# Nanobody mutations against a Terriglobus DUF721 domain-containing protein

Target, the DUF721 domain-containing protein from Terriglobus: MQTMRDLLRSVLGDSLSALPPVERLAAAWPVAAGSSIAVHSLVARLEGTVVTVHVADRAWLQQLRSMTPQLRGELSRIARVPLTDILFEYSHD

Starting nanobody, numbered sequentially along the chain: DVQLVESGGGSVQAGGSLRLSCAASGKTSSIVAMGWFRQAPGKEREGVAAGLTLIPMTYYADSVKGRFTVSLDNAENTVYLQMNSLKPEDTALYYCAAAIRFGGLYLRPKRYAYWGQGTQVTVSS

Modelled complex:
């Protein structure tokens, strides 16, 4: 829901402002991606402006990679961290 | 450090309800998620339900959706699991857990740093 997501985005961003960028991204990921995606994935690290997300099921990789532009935009906006890319990697965790 | 104490387990007949509680103490401000896990004899520990402390997002295993509800009381540092329409398959030792790292995967045991001792739930036919 756009209105609820916009509200959560604003409140979460203000609450996280003191955290390092990678922790802001990690906290924002469930809101940016939604619970269905977040139950299968984890923000692992930030290198420059590229965030790596570990995915627990290899079958999801192709679909998530196709969604990268939307997910990157939402994640960057909610976490208030500039991003040029999201890399999705399989991790058995 | 964080200590977790579960309560509310017991025996019920199929179709019954139970409410589990888990109180957190210690450095509770570091907790970003609280979750419930269960382990039946001979099986691996599995995630049941979890909730985030900063926003009202919750996660449920498919096997319990619609029957179980997780809720957090941040003022009391307590997480609850309301279990309705219980089945014999729900019989297990139920653990409370607390996560201190953001990121996701909140139904996976490896995300959780602190664990309670467990409370037994037995559902008889």
């Amino acid at each position: 829901m756009q209105t609820m997501r916009d509200l959560l985005r604003s409140v979460l961003g203000d609450s996280l402002s003191a955290l390092p960028p990678v922790e802001r991204l990690a906290a924002a990921w469930p809101v940016a991606a939604g619970s269905s995606i977040a139950v299968h994935s984890l923000v692992a690290r930030l290198e420059g402006t590229v965030v790596t997300v570990h995915v627990a099921d290899r079958a999801w990789l192709q679909q998530l990679r196709s969604m990268t532009p939307q997910l990157r935009g939402e994640l960057s906006r909610i976490a208030r961290v500039p991003l040029t890319d999201i890399l999705f990697e399989y991790s058995h965790d | 450090d964080v200590q977790l104490v579960e309560s509310g387990g017991g025996s019920v007949q199929a179709g019954g309800s139970l409410r589990l509680s888990c109180a957190a103490s210690g450095k509770t401000s570091s907790i970003v998620a609280m979750g419930w896990f269960r382990q039946a004899p001979g099986k691996e520990r599995e995630g049941v339900a979890a909730g985030l402390t900063l926003i009202p997002m919750t996660y449920y295993a498919d096997s319990v959706k619609g029957r179980f509800t997780v809720s957090l009381d941040n003022a009391e540092n307590t997480v609850y699991l309301q279990m309705n329409s219980l089945k014999p398959e729900d019989t297990a030792l139920y653990y409370c857990a607390a996560a201190i790292r953001f990121g996701g995967l909140y139904l996976r045991p490896k995300r959780y740093a602190y664990w309670g001792q467990g409370t037994q739930v037995t559902v008889s036919s």

Nothing here was measured; all structures and effects on binding were predicted.

## Met57Gly

The binder's Met57, in CDR2, lay against the target's helical residues Pro30, Val31 and Ser35. Following Met57Gly, the complex was predicted to be less stable. No reliable pose emerged, perhaps because glycine left that surface uncovered.

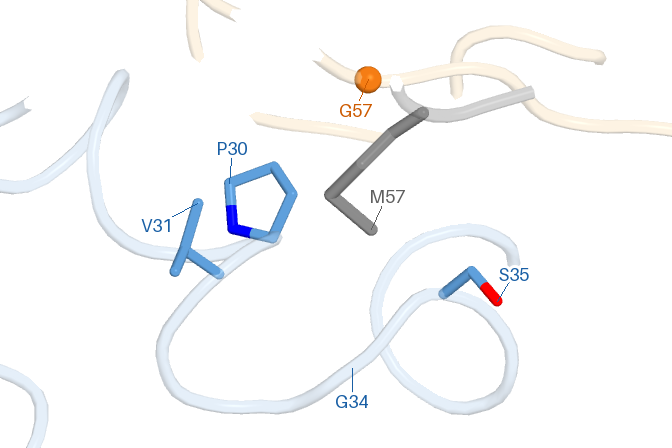
Met57Gly beside target Pro30, Val31 and Ser35, with the old side chain gray, the new residue orange and the target blue. Each close-up shows one of several predicted models, with close polar atoms joined by dashes; the text follows the consensus of the predictions, so the two can differ.

## Tyr59Gln + Gly103Tyr

Tyr59 in CDR2 touched target Ser35, Ala38 and Val39, while Gly103 in CDR3 hydrogen-bonded backbone to backbone with target Ala26 and Val43. For this pair, the predicted binding call was weaker than the parent sequence. The pose was uncertain; losing a ring at 59 or crowding the backbone at 103 could each have been responsible.

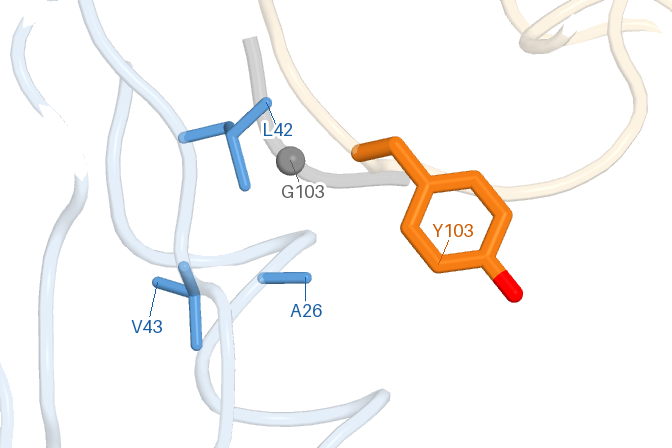
Gly103Tyr near target Ala26, Leu42 and Val43.

## Leu105Phe

Leu105 in CDR3 made backbone hydrogen bonds to target Ala38 and Ser41 and rested on His40, Ser41 and Leu42, where a helix gives way to a strand. Upon mutation to phenylalanine, the complex was predicted to form less readily. The binder could not be placed reliably, suggesting that a rigid ring fitted poorly here.

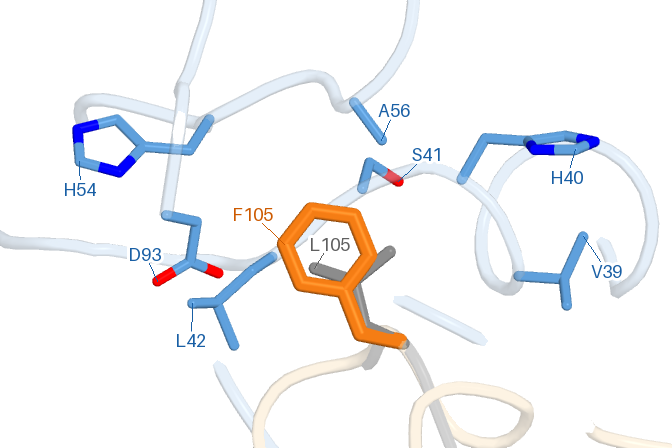
Leu105Phe among target His40, Ser41, Leu42 and His54.

## Leu105Met

The same leucine, lying over target His40 to Leu42, became methionine. The binder bearing Leu105Met was predicted to engage the target more tightly, and it became the parent sequence. Met105 also reached target Val55 and Ala56, probably thanks to its longer, flexible side chain. This model lacked the backbone bonds from Met105 to target Ser41 and from Gly103 to target Val43, though both reappeared in later models.

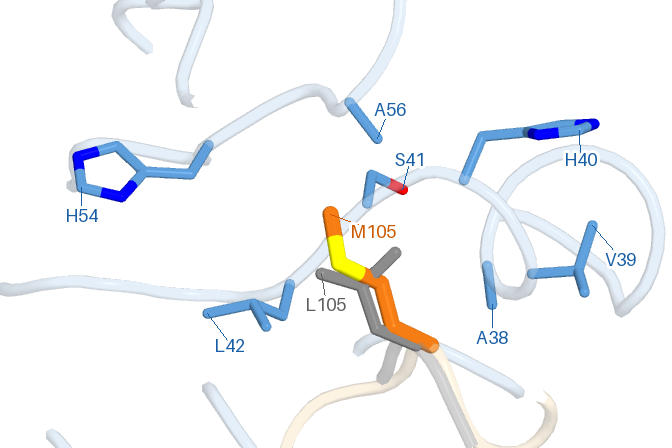
Leu105Met beside target His40, Leu42, His54 and Ala56.

## Thr58Met

Thr58 in CDR2 only grazed target Ser35. Following Thr58Met, the modelled complex was about equally stable, and the mutation was not kept. Methionine was just as peripheral, which probably explained the lack of effect.

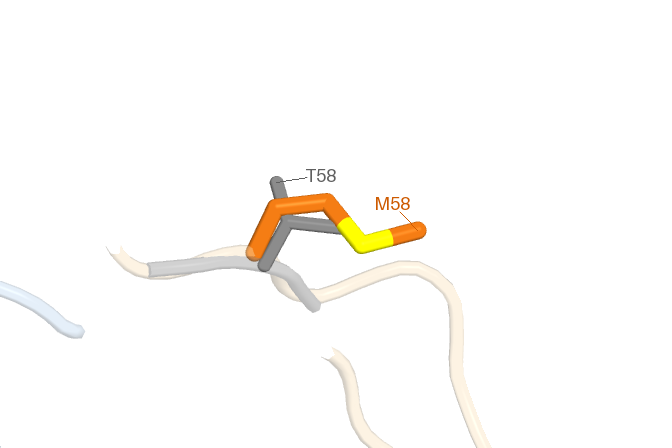
Thr58Met, with no target residue close enough to draw.

## Tyr59Phe + Phe102His

Tyr59 covered target Ser35, Ala38 and Val39, and Phe102 in CDR3 touched target Leu19, Ala26 and Ala27. Predicted binding was greatly improved, and both mutations entered the parent sequence. Phe59 retained Ser35 and Val39, while His102 retained Ala26 and Ala27. These slightly reduced contacts did not explain the gain. Shedding a hydroxyl beside a valine may have helped, but neither mutation was tested alone.

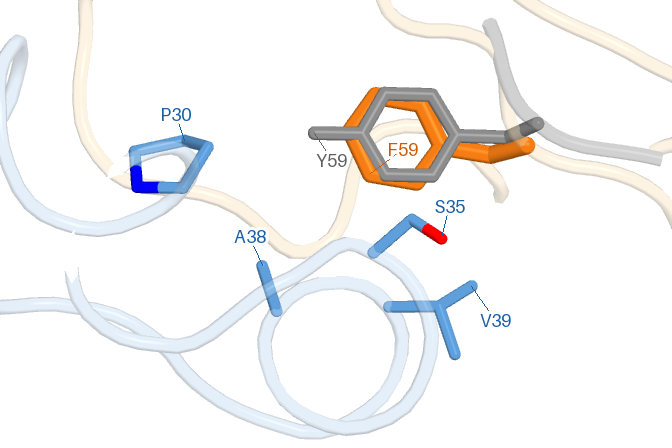
Tyr59Phe near target Pro30, Ser35, Ala38 and Val39.

## Phe59Tyr + Gly104Asn

Phe59 sat on target Ser35 and Val39, and Gly104 in CDR3 skimmed target Ala38, Ser41 and Leu42. Upon this double mutation, the complex was predicted to form far less readily, with no dependable pose. Tyrosine had been compatible with the starting pose, so crowding by Asn104 was a plausible, unproven cause.

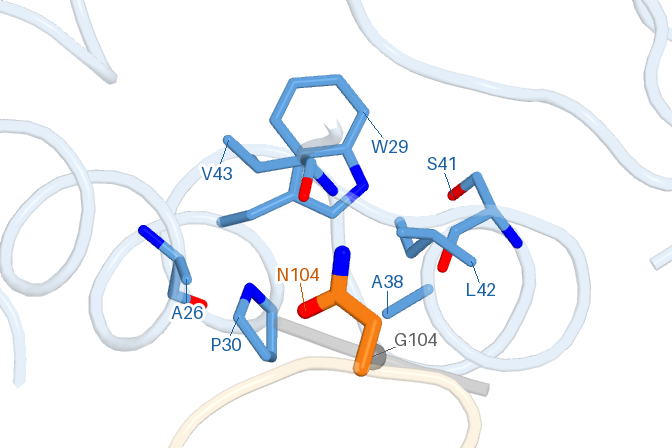
Gly104Asn among target Trp29, Pro30, Ala38 and Ser41.

## Phe59Val + Arg108Gly

Phe59 leaned on target Ser35 and Val39, whereas Arg108 in CDR3 barely reached the target's loop residues Ala56 and Asp93. The binder bearing both mutations was predicted to engage far less tightly than the parent sequence. Its placement was unresolved. Valine may have been too short, or glycine may have loosened CDR3.

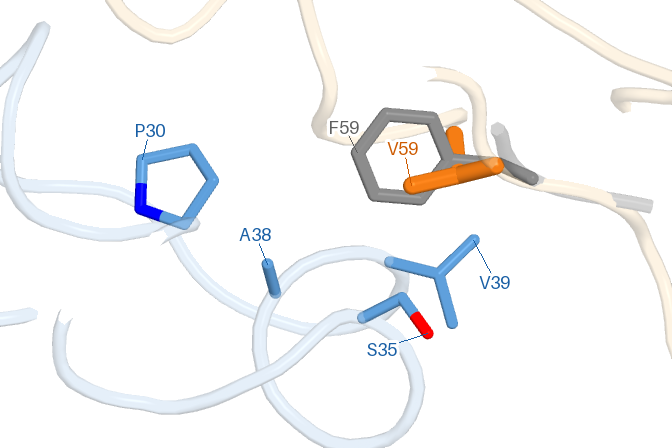
Phe59Val near target Ser35, Ala38 and Val39.

## Phe59Tyr + Met105Phe

Phe59 contacted target Ser35 and Val39, and Met105 lay across target His40, Ser41, Leu42 and Ala56. Following these mutations, the complex was predicted to be much less stable and had no trustworthy pose. This echoed Leu105Phe, although the restored hydroxyl at 59 may have contributed.

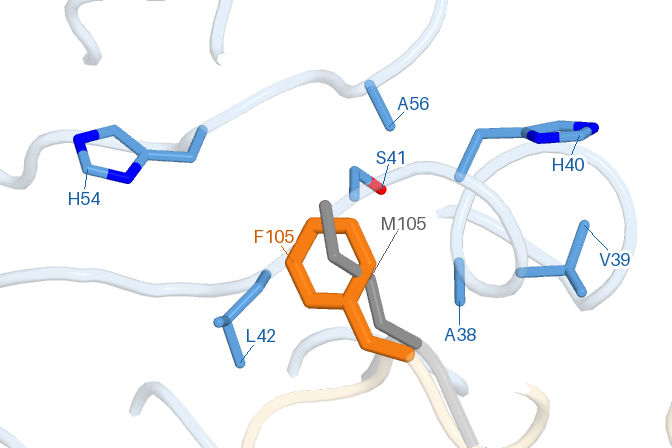
Met105Phe laid onto the earlier design's pose, near target His40, Leu42 and Ala56.

## Met57Gly in the newer parent sequence

Met57 still covered target Pro30, Val31 and Ser35. With glycine there, the predicted call was weaker binding. Gly57 made no lasting contact, and the binder's Leu54 and Ile55 came away from target Leu12 and Leu8, respectively. Methionine therefore seemed to steady the neighboring part of CDR2 too.

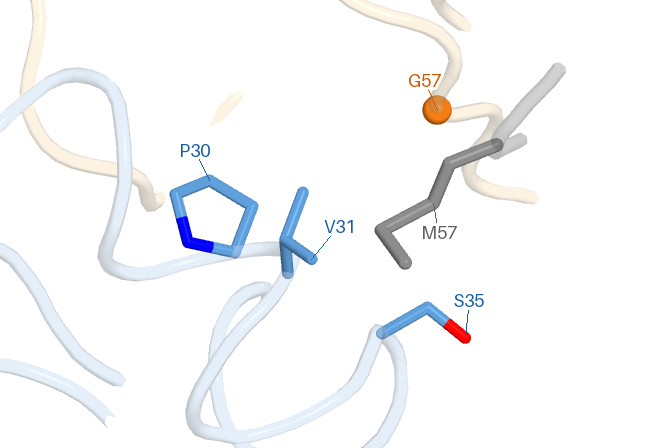
Met57Gly opposite target Pro30, Val31 and Ser35.

## Leu52His + Gly103Trp

Leu52 in CDR2 rested on target Pro30, and Gly103 bonded to the backbone of target Ala26 and Val43. Upon mutating both, the complex was predicted to form much less readily. His52 had no steady contact, Trp103 lost those bonds, and Met105 lost its bond to target Ala38. CDR2 left target Leu8 and Leu12, with Ile55 moving onto target Ala27 and Pro30, while the binder's Arg111 gained a salt bridge to target Asp93. Tryptophan's bulk may have displaced the loops, but His52 could have shared the blame.

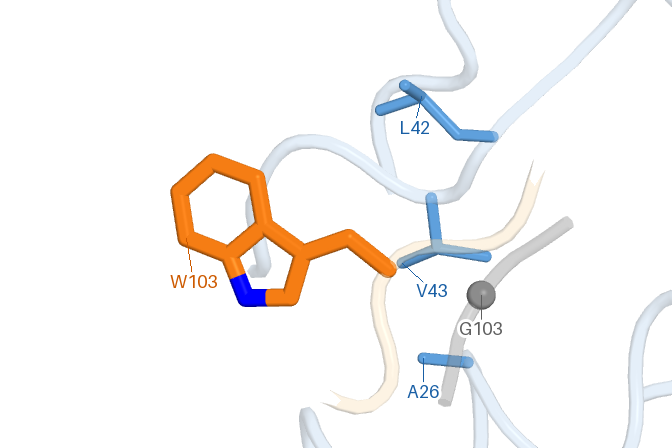
Gly103Trp near target Ala26, Leu42 and Val43.

## Leu107Phe

Leu107 in CDR3 touched target Val39. The binder bearing Leu107Phe was predicted to engage about as tightly as the parent sequence, which stayed unchanged. Phe107 kept that contact, and the binder's Met105, Tyr106 and Arg108 picked up target His54, Ala38 and Asp93, respectively, without evident benefit. Either hydrophobic side chain apparently covered the valine adequately.

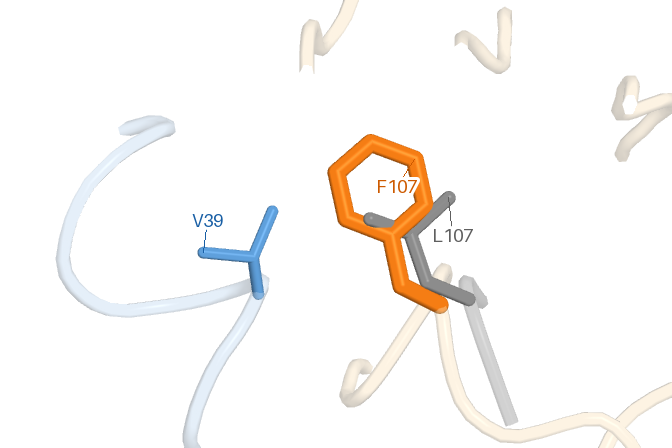
Leu107Phe beside target Val39.

## Phe59Leu + Gly103Lys

Phe59 lay on target Ser35 and Val39, and Gly103 was bonded to target Ala26 and Val43. Following these mutations, the modelled complex was less stable. Leu59 preserved its contacts, but Lys103 traded the backbone bonds for contact with target Leu42. His102 shifted from target Ala26 toward Leu19, Met105 lost its bond to target Ala38, and Arg111 left target Leu42 for a salt bridge with Asp93. Disturbed CDR3 seating looked the likelier cause.

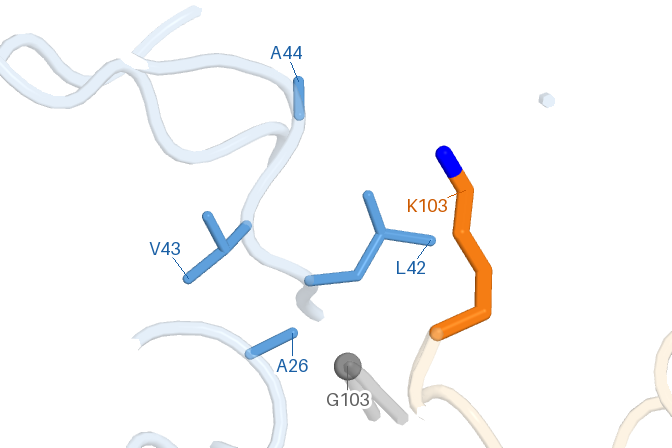
Gly103Lys near target Ala26, Leu42, Val43 and Ala44.

## Phe59Leu + Gly103Gln

Here leucine at the Ser35 and Val39 patch of the target was paired with glutamine in place of the backbone-bonded Gly103. The predicted call was much weaker binding than the parent sequence. Leu59 again held its contacts, while Gln103 only brushed target Ala26, Leu42 and Val43. Ile55 lost target Leu8, and Arg111 again exchanged target Leu42 for Asp93. Glutamine fared worse than lysine beside the same Leu59, perhaps because it made no substitute packing contact.

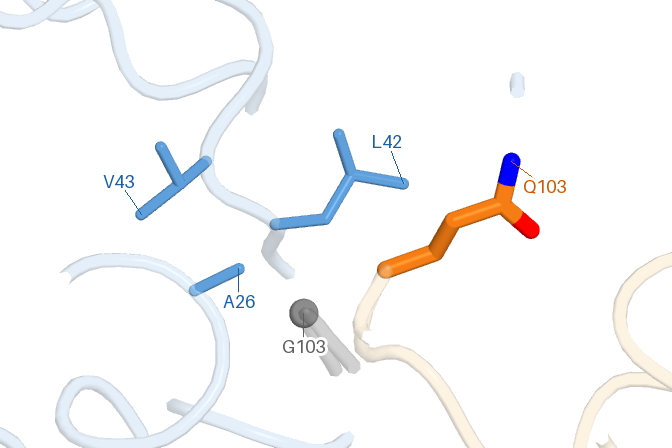
Gly103Gln near target Ala26, Leu42 and Val43.

## Met105Gly

Met105 combined backbone bonds to target Ala38 and Ser41 with packing on His40, Ser41, Leu42 and Ala56. Upon Met105Gly, the complex was predicted to form far less readily. The bonds survived but the packing vanished, implying that the side chain itself supplied much of the grip.

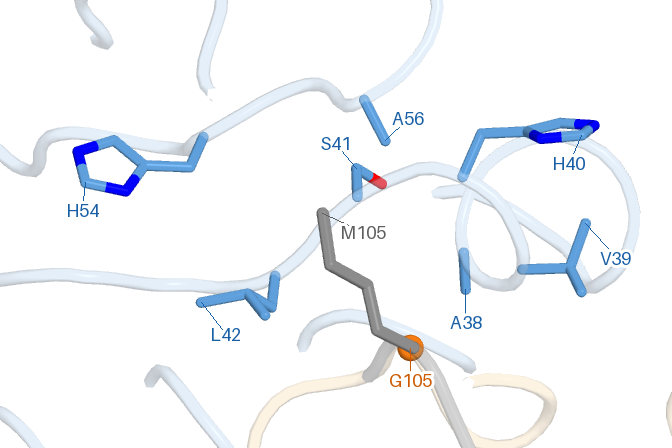
Met105Gly near target His40, Ser41, Leu42 and Ala56.

## Leu52Tyr + Thr58Gln

Leu52 touched target Pro30, and Thr58 sat at the fringe near target Ser35. The binder bearing both mutations was predicted to engage more tightly and became the parent sequence. Tyr52 kept Pro30 and added a hydrogen bond to the backbone of target Ala27, although Ile55 lost target Leu8. Gln58 stayed peripheral, so tyrosine's ring and hydroxyl offered the likelier explanation, without a single mutant to confirm it.

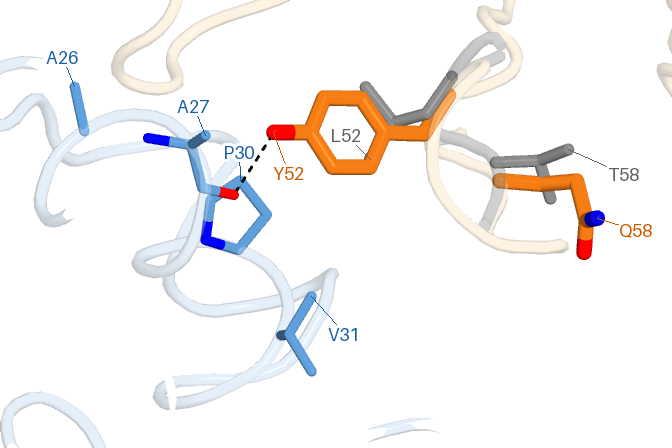
Leu52Tyr + Thr58Gln, shown with target Ala26, Ala27, Pro30 and Val31.

## Gly104Ser + Arg111Gln

Gly104 lay lightly against target Ala38, Ser41 and Leu42, and Arg111 in CDR3 rested on Leu42. Following these mutations, the complex was predicted to be far less stable. Ser104 pressed on target Pro30 and Ala38, and Gln111 made no steady contact. Gly103 lost its backbone bonds, and His102 moved from target Ala26 toward Leu19. Even a small side chain at 104 may have wedged the loop away, though losing arginine could also have mattered.

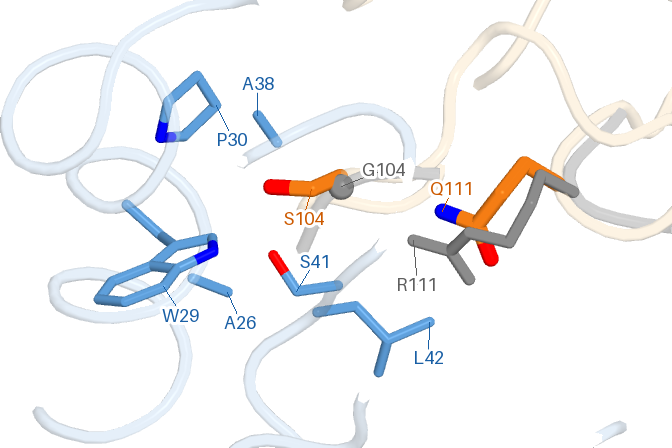
Gly104Ser + Arg111Gln, shown with target Ala26, Pro30, Ala38 and Leu42.

## Tyr52Arg + Leu107Pro

Tyr52 bonded to target Ala27 and covered Pro30, while Leu107 touched target Val39. Predicted binding was greatly weakened relative to the parent sequence, and no convincing pose was found. Arginine may have suited the nonpolar patch poorly, or proline may have distorted CDR3.

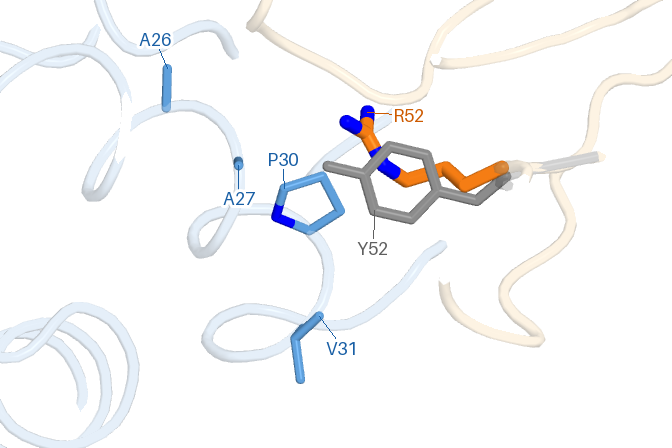
Tyr52Arg laid onto the earlier design's pose, near target Ala27, Pro30 and Val31.

## The final design and what the target favored

The best design carried Leu52Tyr + Thr58Gln + Tyr59Phe + Phe102His + Leu105Met. It had a confidently modelled interface and was predicted to bind far better than the start.

Final sequence: DVQLVESGGGSVQAGGSLRLSCAASGKTSSIVAMGWFRQAPGKEREGVAAGYTLIPMQFYADSVKGRFTVSLDNAENTVYLQMNSLKPEDTALYYCAAAIRHGGMYLRPKRYAYWGQGTQVTVSS

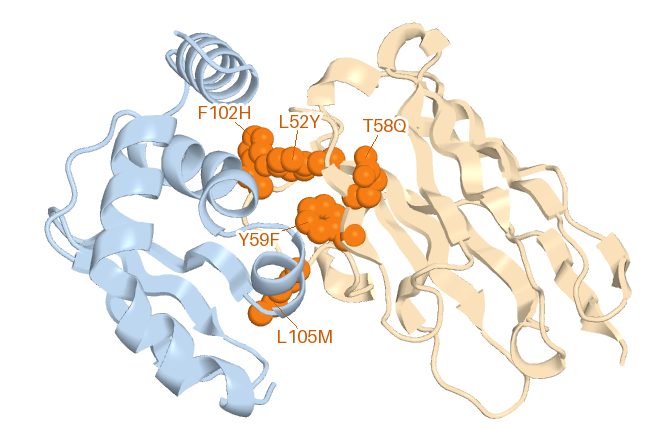
The final complex, with the target pale blue, the binder pale orange and side chains that differ from the start as orange spheres.

In CDR2, the predictions favored mostly nonpolar cover for the target's helices: Tyr52 at target Ala27 and Pro30, Met57 over Pro30 and Ser35, and Phe59 over Pro30, Ser35 and Val39. The binder's Leu54 and Ile55 extended that cover to target Leu12 and Val31, while position 58 appeared permissive.

In CDR3, they favored His102 against target Ala26 and Ala27 (introduced together with Phe59), glycines at 103 and 104 for close backbone approach, and a long, flexible methionine at 105 reaching from target His40 to Ala56. Leucine or phenylalanine at 107 served for target Val39, and Arg111 lay on target Leu42.

The predictions argued against glycine at 57 or 105 and phenylalanine at 105. Every design with a side chain at 103 or 104 also fared worse, though each carried another mutation. A salt bridge to target Asp93 never made up for disrupting the binder's backbone pairing with target Ala26 and Val43.